# Fitting a nanobody to a winged helix-turn-helix protein

A proline stands where a loop runs into a helix in the target, a winged helix-turn-helix DNA-binding protein from Hymenobacter. Its ring offers a small, rigid, nonpolar surface amid several charged residues.

The target sequence, possibly one domain of the protein: MQPIETTATPADLRLLLPHGAIADIARNLKMSHTAVSKALQKARPAHPAVAEAIRLIKEAGSQAVLHDLNLLNQ

The starting nanobody: QVQLQESGGGVVGPGGSLRLACAFSGRTSNIISHAWFRQTPGEERDFVAAIDVALGQISYGDFVEGRFTITRDNAKNTVNLQMNFLKPEDTADYYCAALTEEYGGGMQVYWGQGTQVTVSS

Predicted starting complex, target first:
């Protein structure tokens, strides 16, 4: 995974999200899908949609690591 | 639980200024960011500004165009929005929000009741 903060190329958070996440975030924040998508594309600092998206991405990554660790213990 | 109360809304002429305040109370230790949104009748909420707790990073909606400033006052448990050069299109209900990290890693958004800003000639 490309580090967002350390490279010249901006990362699009939307590419890392599970299916349906934009709709869930939009509902939670009472924003349109388009507004959420734009906030994620721009990776607006401190924006609640971006914070929630980062949490979902981290959670998915942690589950992948836990899965791999469980395979090693087999 | 987080409770939020906005104040400072009102009526102002074009080009005028208003300062909104959002007071936080209750369980504030798990707040990760503060934000302002605005809403006109029949529309979804529009992002105005946000500030995170950890790093103090700030962002603004595109329509702000340098006219508004978000600040956080830790001593008073408030987040403020200084609004300058107001235009009629800034007329809306302004809501403060707090994003919290809940037990188990989930997130919850808490909203205030809103404060009306009206910009009219």
């Amino acid at each position: 995974m490309q580090p967002i903060e350390t490279t010249a190329t901006p990362a699009d958070l939307r590419l890392l999200l599970p299916h349906g996440a934009i709709a869930d975030i939009a509902r939670n924040l009472k924003m349109s899908h388009t507004a959420v998508s734009k906030a994620l594309q721009k990776a607006r600092p401190a924006h609640p949609a971006v914070a929630e998206a980062i949490r979902l991405i981290k959670e998915a990554g942690s589950q992948a690591v836990l899965h791999d660790l469980n395979l090693l213990n087999q | 639980q987080v409770q939020l109360q906005e104040s400072g809304g009102g009526v102002v002429g074009p080009g005028g200024s208003l300062r909104l305040a959002c007071a936080f109370s209750g369980r504030t230790s798990n707040i990760i960011s503060h934000a302002w949104f605005r809403q006109t009748p029949g529309e979804e909420r529009d992002f105005v500004a946000a500030i995170d707790v950890a790093l103090g990073q700030i962002s603004y909606g595109d329509f702000v165009e340098g006219r508004f400033t978000i600040t956080r006052d830790n001593a008073k448990n408030t987040v403020n929005l200084q609004m300058n050069f107001l235009k009629p299109e800034d007329t809306a209900d302004y809501y403060c929000a707090a994003l919290t990290e809940e037990y188990g890693g989930g997130m919850q958004v808490y909203w205030g009741q809103g404060t009306q800003v009206t910009v009219s000639s």

Numbering is sequential along each chain, not by antibody convention. All structures, and all verdicts on whether binding rises, falls or holds, are computed rather than measured.

In the starting complex, that proline, target Pro48, meets binder Ala35, Phe37 and Leu99. The binder's CDR2 loop follows target Arg44, Pro45 and Ala46, while CDR3 reaches the helix bearing target Ala51, Glu52 and Arg55. The framework covers target Leu29 to Ser32, and binder Asp62 forms salt bridges with target Lys38, Lys42 and Arg44. Each mutant is made from the running best and compared with it.

## 1. D52F/G105E/M107W/V109F

D52F/G105E/M107W/V109F brings a large predicted loss, so the starting design stays. Originally, binder Asp52 rests on target Ala46, the Gly105 backbone hydrogen-bonds to target Arg55, Met107 lies along that residue's helix, and Val109 touches target Leu29. Every replacement is bulkier, which suggests crowding, but the mutant cannot be placed reliably and no single edit can be blamed.

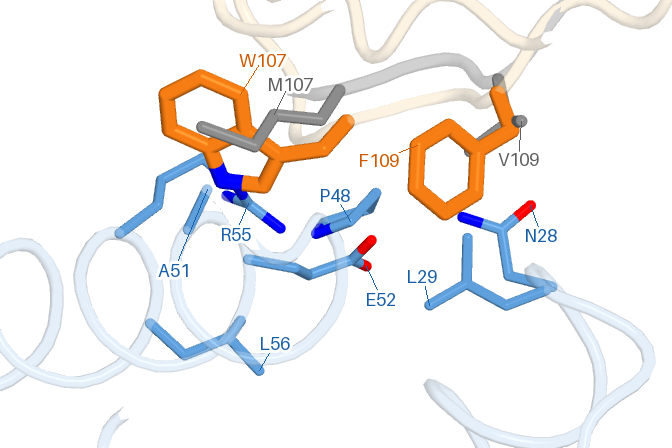
M107W and V109F overlaid on the earlier pose near target Leu29, Glu52 and Arg55, with old side chains gray, new ones orange and target residues blue. These views use one predicted model apiece and draw its polar contacts as dashes; a bond that most other predictions lack is treated as absent in the text.

## 2. S33I/L99I

S33I/L99I is predicted to boost binding greatly and becomes the running best. In CDR1, Ser33 gives up a hydrogen bond to the backbone of target Ala46, and Ile33 instead presses against target Pro48. In CDR3, Ile99 keeps the contact that leucine made with the same ring.

Binder Phe47 shifts from target Arg44 to the proline as binder Ala35 leaves it. Binder Trp111 gains target Lys30, and Ser59 stops packing against target Pro45. Enclosing the ring in branched hydrocarbon plausibly outweighs the lost hydrogen bond, although the two edits share the credit.

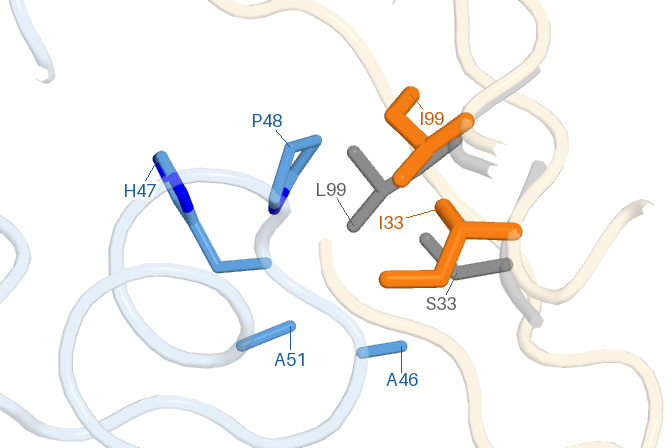
S33I and L99I beside target Ala46, His47, Pro48 and Ala51.

## 3. D52L/M107H

D52L/M107H is expected to be a far weaker binder and is dropped. Leucine removes the binder's charge beside target Ala46, while histidine puts a polar ring where flexible Met107 lies against target Glu52 and Arg55. Either could disturb the fit, and there is no dependable model of the complex to tell them apart.

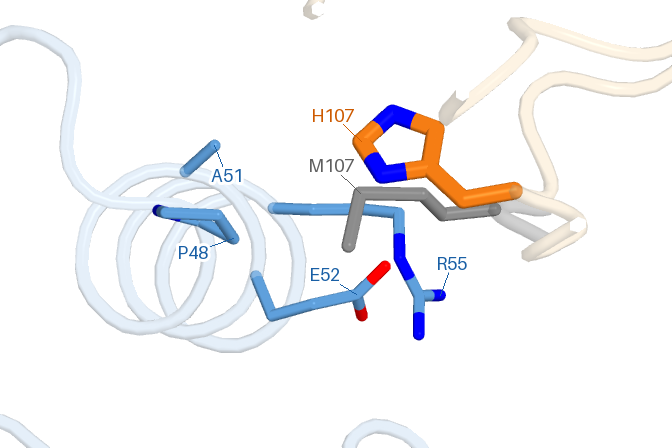
M107H with target Pro48, Ala51, Glu52 and Arg55.

## 4. I58T/S59R/G105S/G106F

I58T/S59R/G105S/G106F is predicted to be severely damaging and is not kept. In the running best, Ser59 of CDR2 touches target Arg44 and hydrogen-bonds to the backbone of target Pro45. Arginine here might break that bond and bring like charges together. Binder Ile58 and Gly106 only graze the target, but replacing both CDR3 glycines could restrict the loop. The mutant's placement is uncertain.

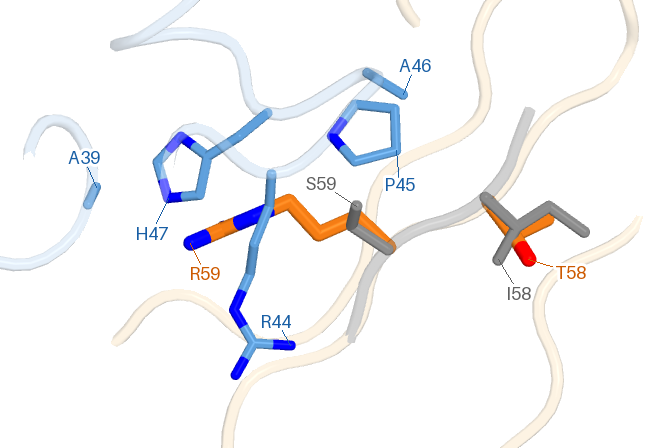
S59R and I58T superimposed on the earlier pose near target Arg44, Pro45 and Ala46.

## 5. D52T/I58G/S59G/G105N

A large predicted loss follows D52T/I58G/S59G/G105N, leaving the running best unchanged. Glycine removes the binder's Ser59 hydroxyl beside target Pro45, and consecutive glycines may loosen CDR2. The residues facing target Ala46 and Arg55 change too, and without a trustworthy pose the cause stays open.

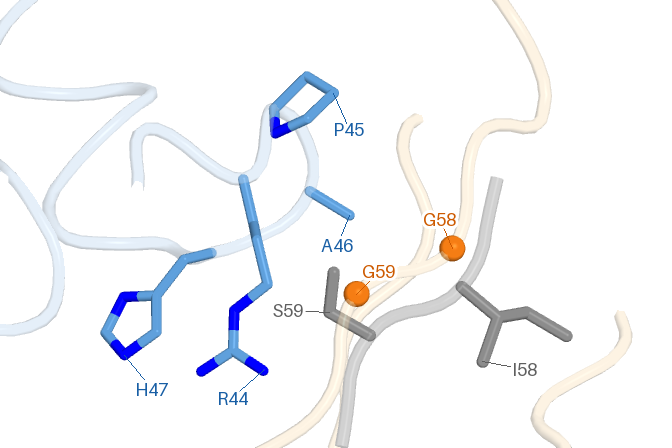
S59G and I58G alongside target Arg44 to His47.

## 6. D52R/Q108N

D52R/Q108N is far inferior by the score and is discarded. Binder Gln108, in CDR3, has no lasting contact with the target, so suspicion falls on the longer, oppositely charged side chain introduced beside target Ala46. No reliable binding arrangement emerges to confirm this.

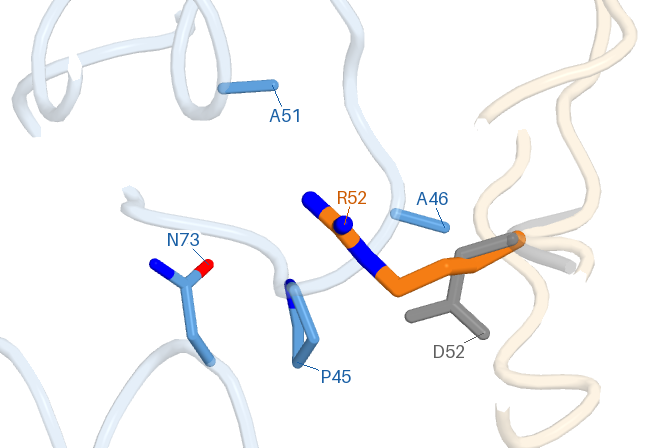
D52R with target Pro45, Ala46, Ala51 and Asn73.

## 7. D52W/E102S

D52W/E102S is predicted to diminish binding sharply and is set aside. Binder Glu102, in CDR3, makes no persistent contact, whereas Asp52 sits against target Ala46. An indole may be hard to accommodate in place of a short carboxylate, though the mutant's contacts cannot be established.

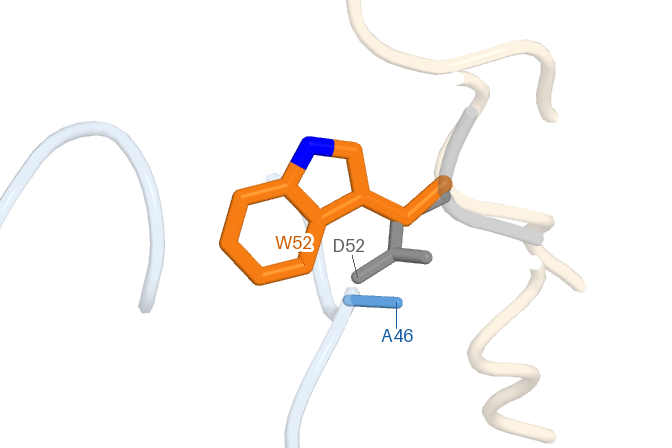
D52W next to target Ala46.

## 8. G105Y/V109I

G105Y/V109I gives a large predicted loss and is not carried forward. Binder Ile109 touches target Leu29 just as valine does. Tyr105, however, loses glycine's backbone hydrogen bond to target Arg55 and finds no stable contact in return. This points to G105Y: glycine may permit a backbone shape that other residues adopt less readily.

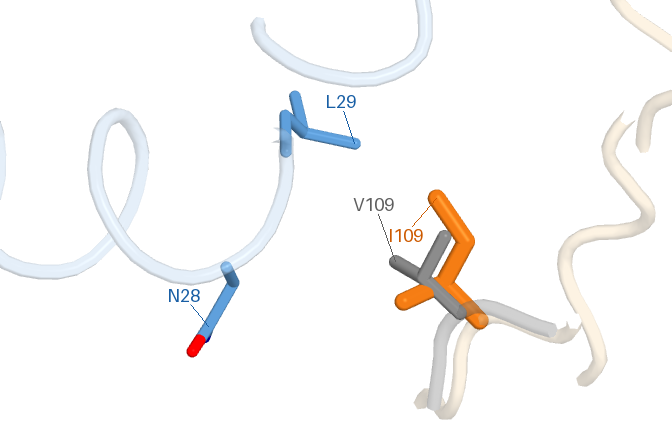
V109I beside target Asn28 and Leu29.

## 9. I51V/A54S/Q57R/Q108R

I51V/A54S/Q57R/Q108R is predicted to be advantageous, and all four edits join the running best. In CDR2, Arg57 lies against target Pro45 as glutamine did, and Val51, like isoleucine, just brushes target Ala46. Binder Ser54 and Arg108 have no regular partner on the target.

Elsewhere, binder Val109 gains target Asn28, Asp62 loses its salt bridge to target Lys38, and Met107 leaves target Arg55. These shifts do not readily explain the gain.

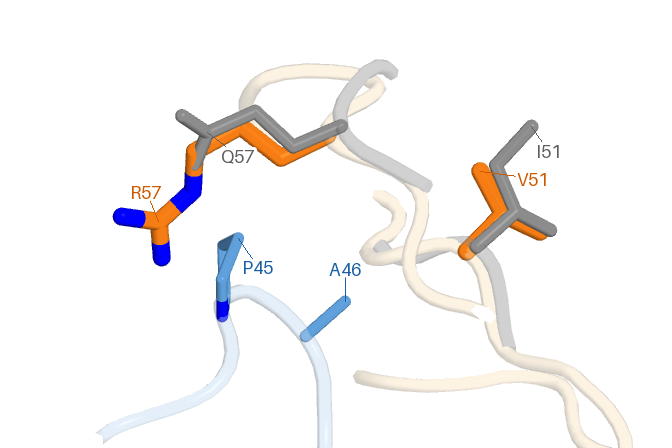
Q57R and I51V near target Pro45 and Ala46.

## 10. I33L/A50Q/R57N/G106R

I33L/A50Q/R57N/G106R is expected to be a much weaker binder, so the running best stands. Binder Ala50, in CDR2, fits its methyl group against target Ala46, where glutamine may lack room. The other edits reshape the side chains facing target Pro48 and Pro45 and add positive charge near target Arg55. With the pose unresolved, any of them could contribute.

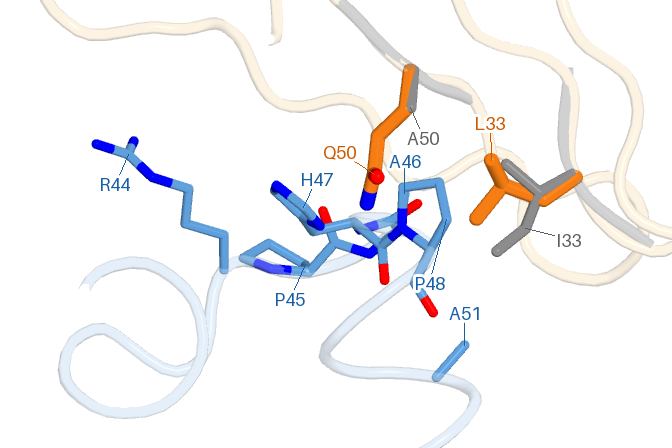
A50Q and I33L laid over the earlier pose, with target Arg44 to Pro48.

## 11. V51P/R57K/S59R/M107R

V51P/R57K/S59R/M107R is predicted to be highly damaging and is dropped. Proline may distort the strand entering CDR2, and S59R removes the serine that bonds to target Pro45. Binder Arg107 might pair with target Glu52, which methionine touches, but target Arg55 is also close. The modelling yields no convincing complex in which to check these ideas.

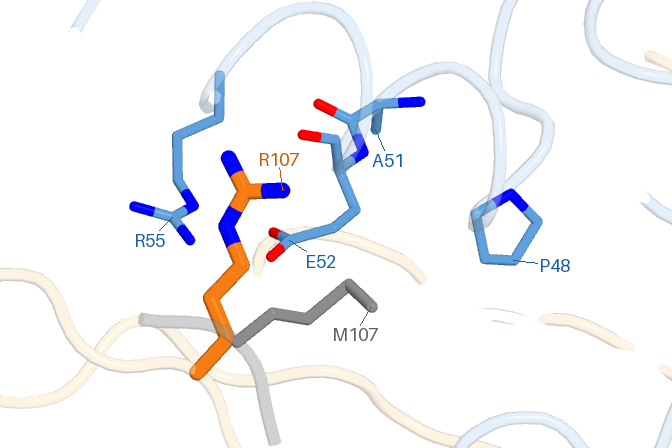
M107R placed on the earlier pose near target Ala51, Glu52 and Arg55.

## 12. D52R/R108N

D52R/R108N produces a large predicted loss and is not retained. Binder Arg52 still touches target Ala46 and now hydrogen-bonds to the backbone of target Pro45, while binder Ser59 loses its own bond to that residue. Arginine thus appears to displace an existing interaction. Binder Val109 also loses target Asn28. Renewed packing of Ser59 against target Arg44, and of Met107 against target Ala51 and Arg55, evidently does not compensate.

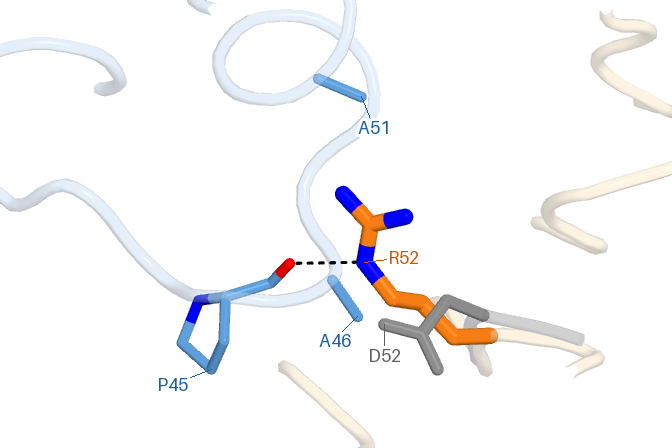
D52R with target Pro45, Ala46 and Ala51.

## 13. V51T/D52N/S59P/V109L

By the score, V51T/D52N/S59P/V109L is far inferior, and it is discarded. Binder Pro59 has no hydroxyl to offer the backbone of target Pro45, and it constrains its own strand. Asn52 keeps aspartate's size beside target Ala46 but not its charge. Four simultaneous edits and an uncertain pose leave the importance of that charge unsettled.

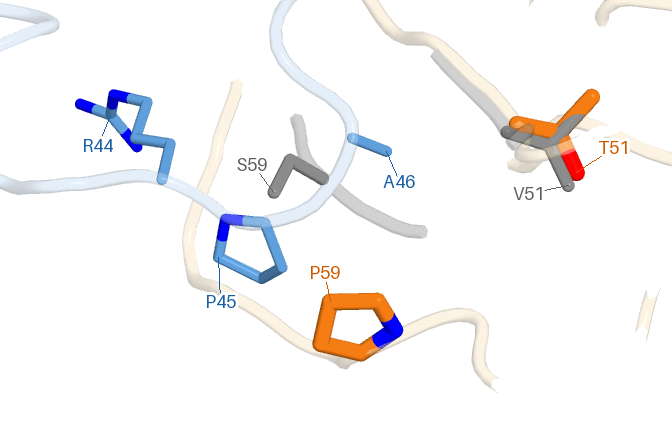
S59P and V51T overlaid on the earlier pose beside target Arg44, Pro45 and Ala46.

## 14. N30S/E102S

N30S/E102S is predicted to be tolerated, with essentially no change, and the running best stays. Neither binder position, in CDR1 and CDR3 respectively, engages the target steadily before or after. Binder Asp62 regains target Lys38 without evident benefit. Tolerance of E102S here suggests that D52W caused the loss in mutant 7.

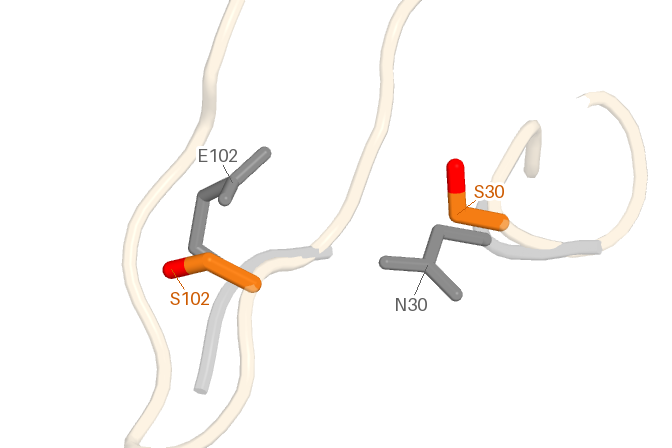
N30S and E102S, with no target residue near enough to draw.

## 15. E101L/R108N

E101L/R108N leaves predicted binding about level and is not adopted. In CDR3, Leu101 skims target Arg55, where glutamate had no settled contact, and Asn108 stays clear. The salt bridge to target Lys38 returns, while binder Val109 loses target Asn28. Since R108N is tolerated here, D52R is the likely cause of the loss in mutant 12.

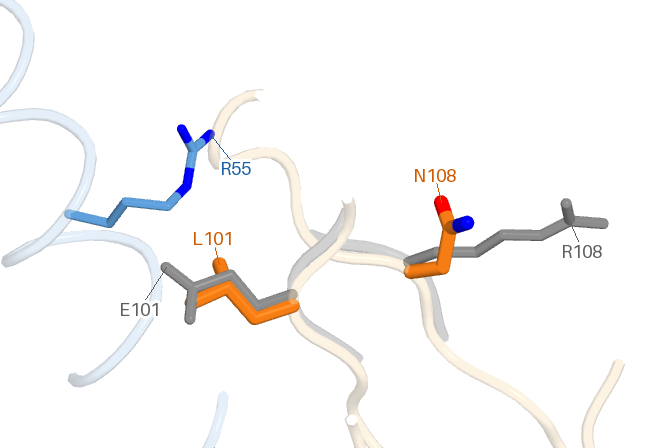
E101L and R108N with target Arg55.

## 16. I33A/R57S

I33A/R57S is predicted to diminish binding and is not kept. Binder Ala33 no longer reaches target Pro48, and Ser57 trades packing against target Pro45 for a glancing touch on target Ala46. The neighbours rearrange: binder Phe37 moves from target Pro48 to Leu29, binder Ala50 moves from target Ala46 to Pro48, and binder Asp52 loses target Ala46. Both edits shorten a side chain that covers a proline, which plausibly explains the loss.

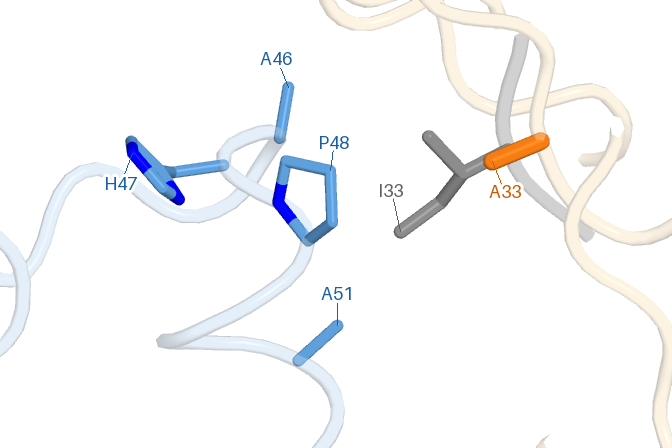
I33A near target Ala46, His47, Pro48 and Ala51.

## 17. V51Y/S59H/G105F/G106N

V51Y/S59H/G105F/G106N incurs a large predicted loss and is set aside. Rings replace binder Ser59 and Gly105, the small residues that hydrogen-bond to target Pro45 and Arg55. The other edits enlarge residues at the fringe of the interface. Crowding or altered loop shape is plausible, but the mutant has no well-defined position on the target.

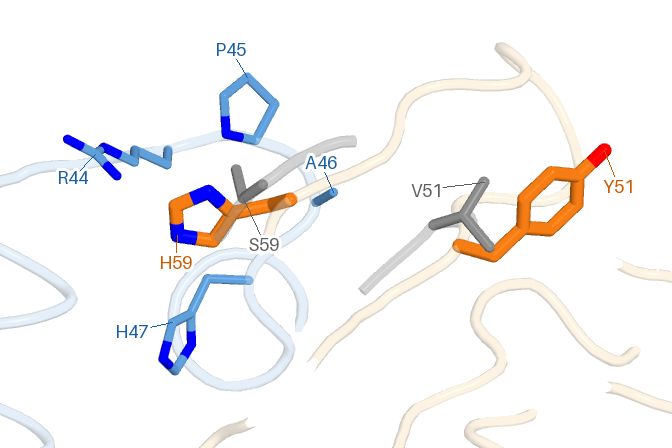
S59H and V51Y beside target Arg44 to His47.

## What the target asks of a binder

The best design overall is mutant 9, which carries S33I/I51V/A54S/Q57R/L99I/Q108R. Its interface is modelled with confidence, and it is expected to be a far stronger binder than the starting nanobody.

Its sequence: QVQLQESGGGVVGPGGSLRLACAFSGRTSNIIIHAWFRQTPGEERDFVAAVDVSLGRISYGDFVEGRFTITRDNAKNTVNLQMNFLKPEDTADYYCAAITEEYGGGMRVYWGQGTQVTVSS

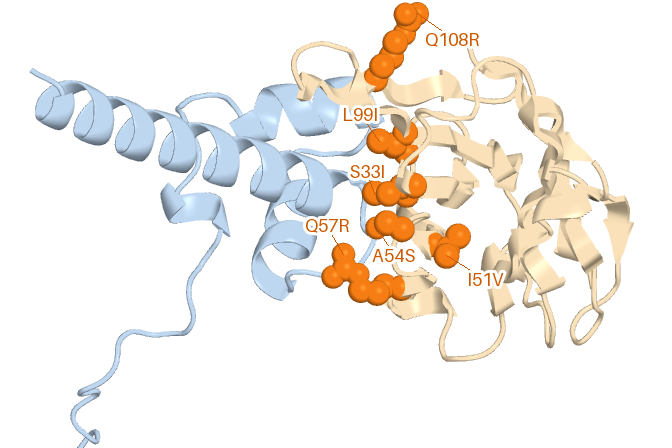
The whole final complex, with the target pale blue, the binder pale orange and side chains that differ from the start as orange spheres.

The predictions favor a nonpolar enclosure for target Pro48, built from binder Ile33, Phe37, Phe47 and Ile99. They also appear to favor a side chain at binder position 57 long enough to cover target Pro45, as glutamine and arginine do.

Along the target's Pro45 and Ala46, they favor keeping the compact binder residues Ala50, Asp52 and Ser59. At the neighbouring helix, they favor Gly105, whose backbone bonds to target Arg55, and flexible Met107 against target Glu52. Every mutant altering one of these five shows a large predicted loss, though always with other edits present. The case is clearest for Asp52 and Gly105.

The framework supplies much of the rest, and alternatives there are untested. Binder Asp62 pairs with target Lys42 and Arg44, and the backbones of binder Arg45 and Tyr60 bond to target Lys30 and Arg44 respectively. Binder Glu44 and Trp111, joined by Val109 of CDR3, cover target Asn28 to Ser32.

Binder positions 30, 101, 102 and 108 accept some change with little predicted effect. The predictions argue against adding bulk or positive charge at binder positions 52 and 59, replacing Gly105, or shortening the side chains that cover the two target prolines.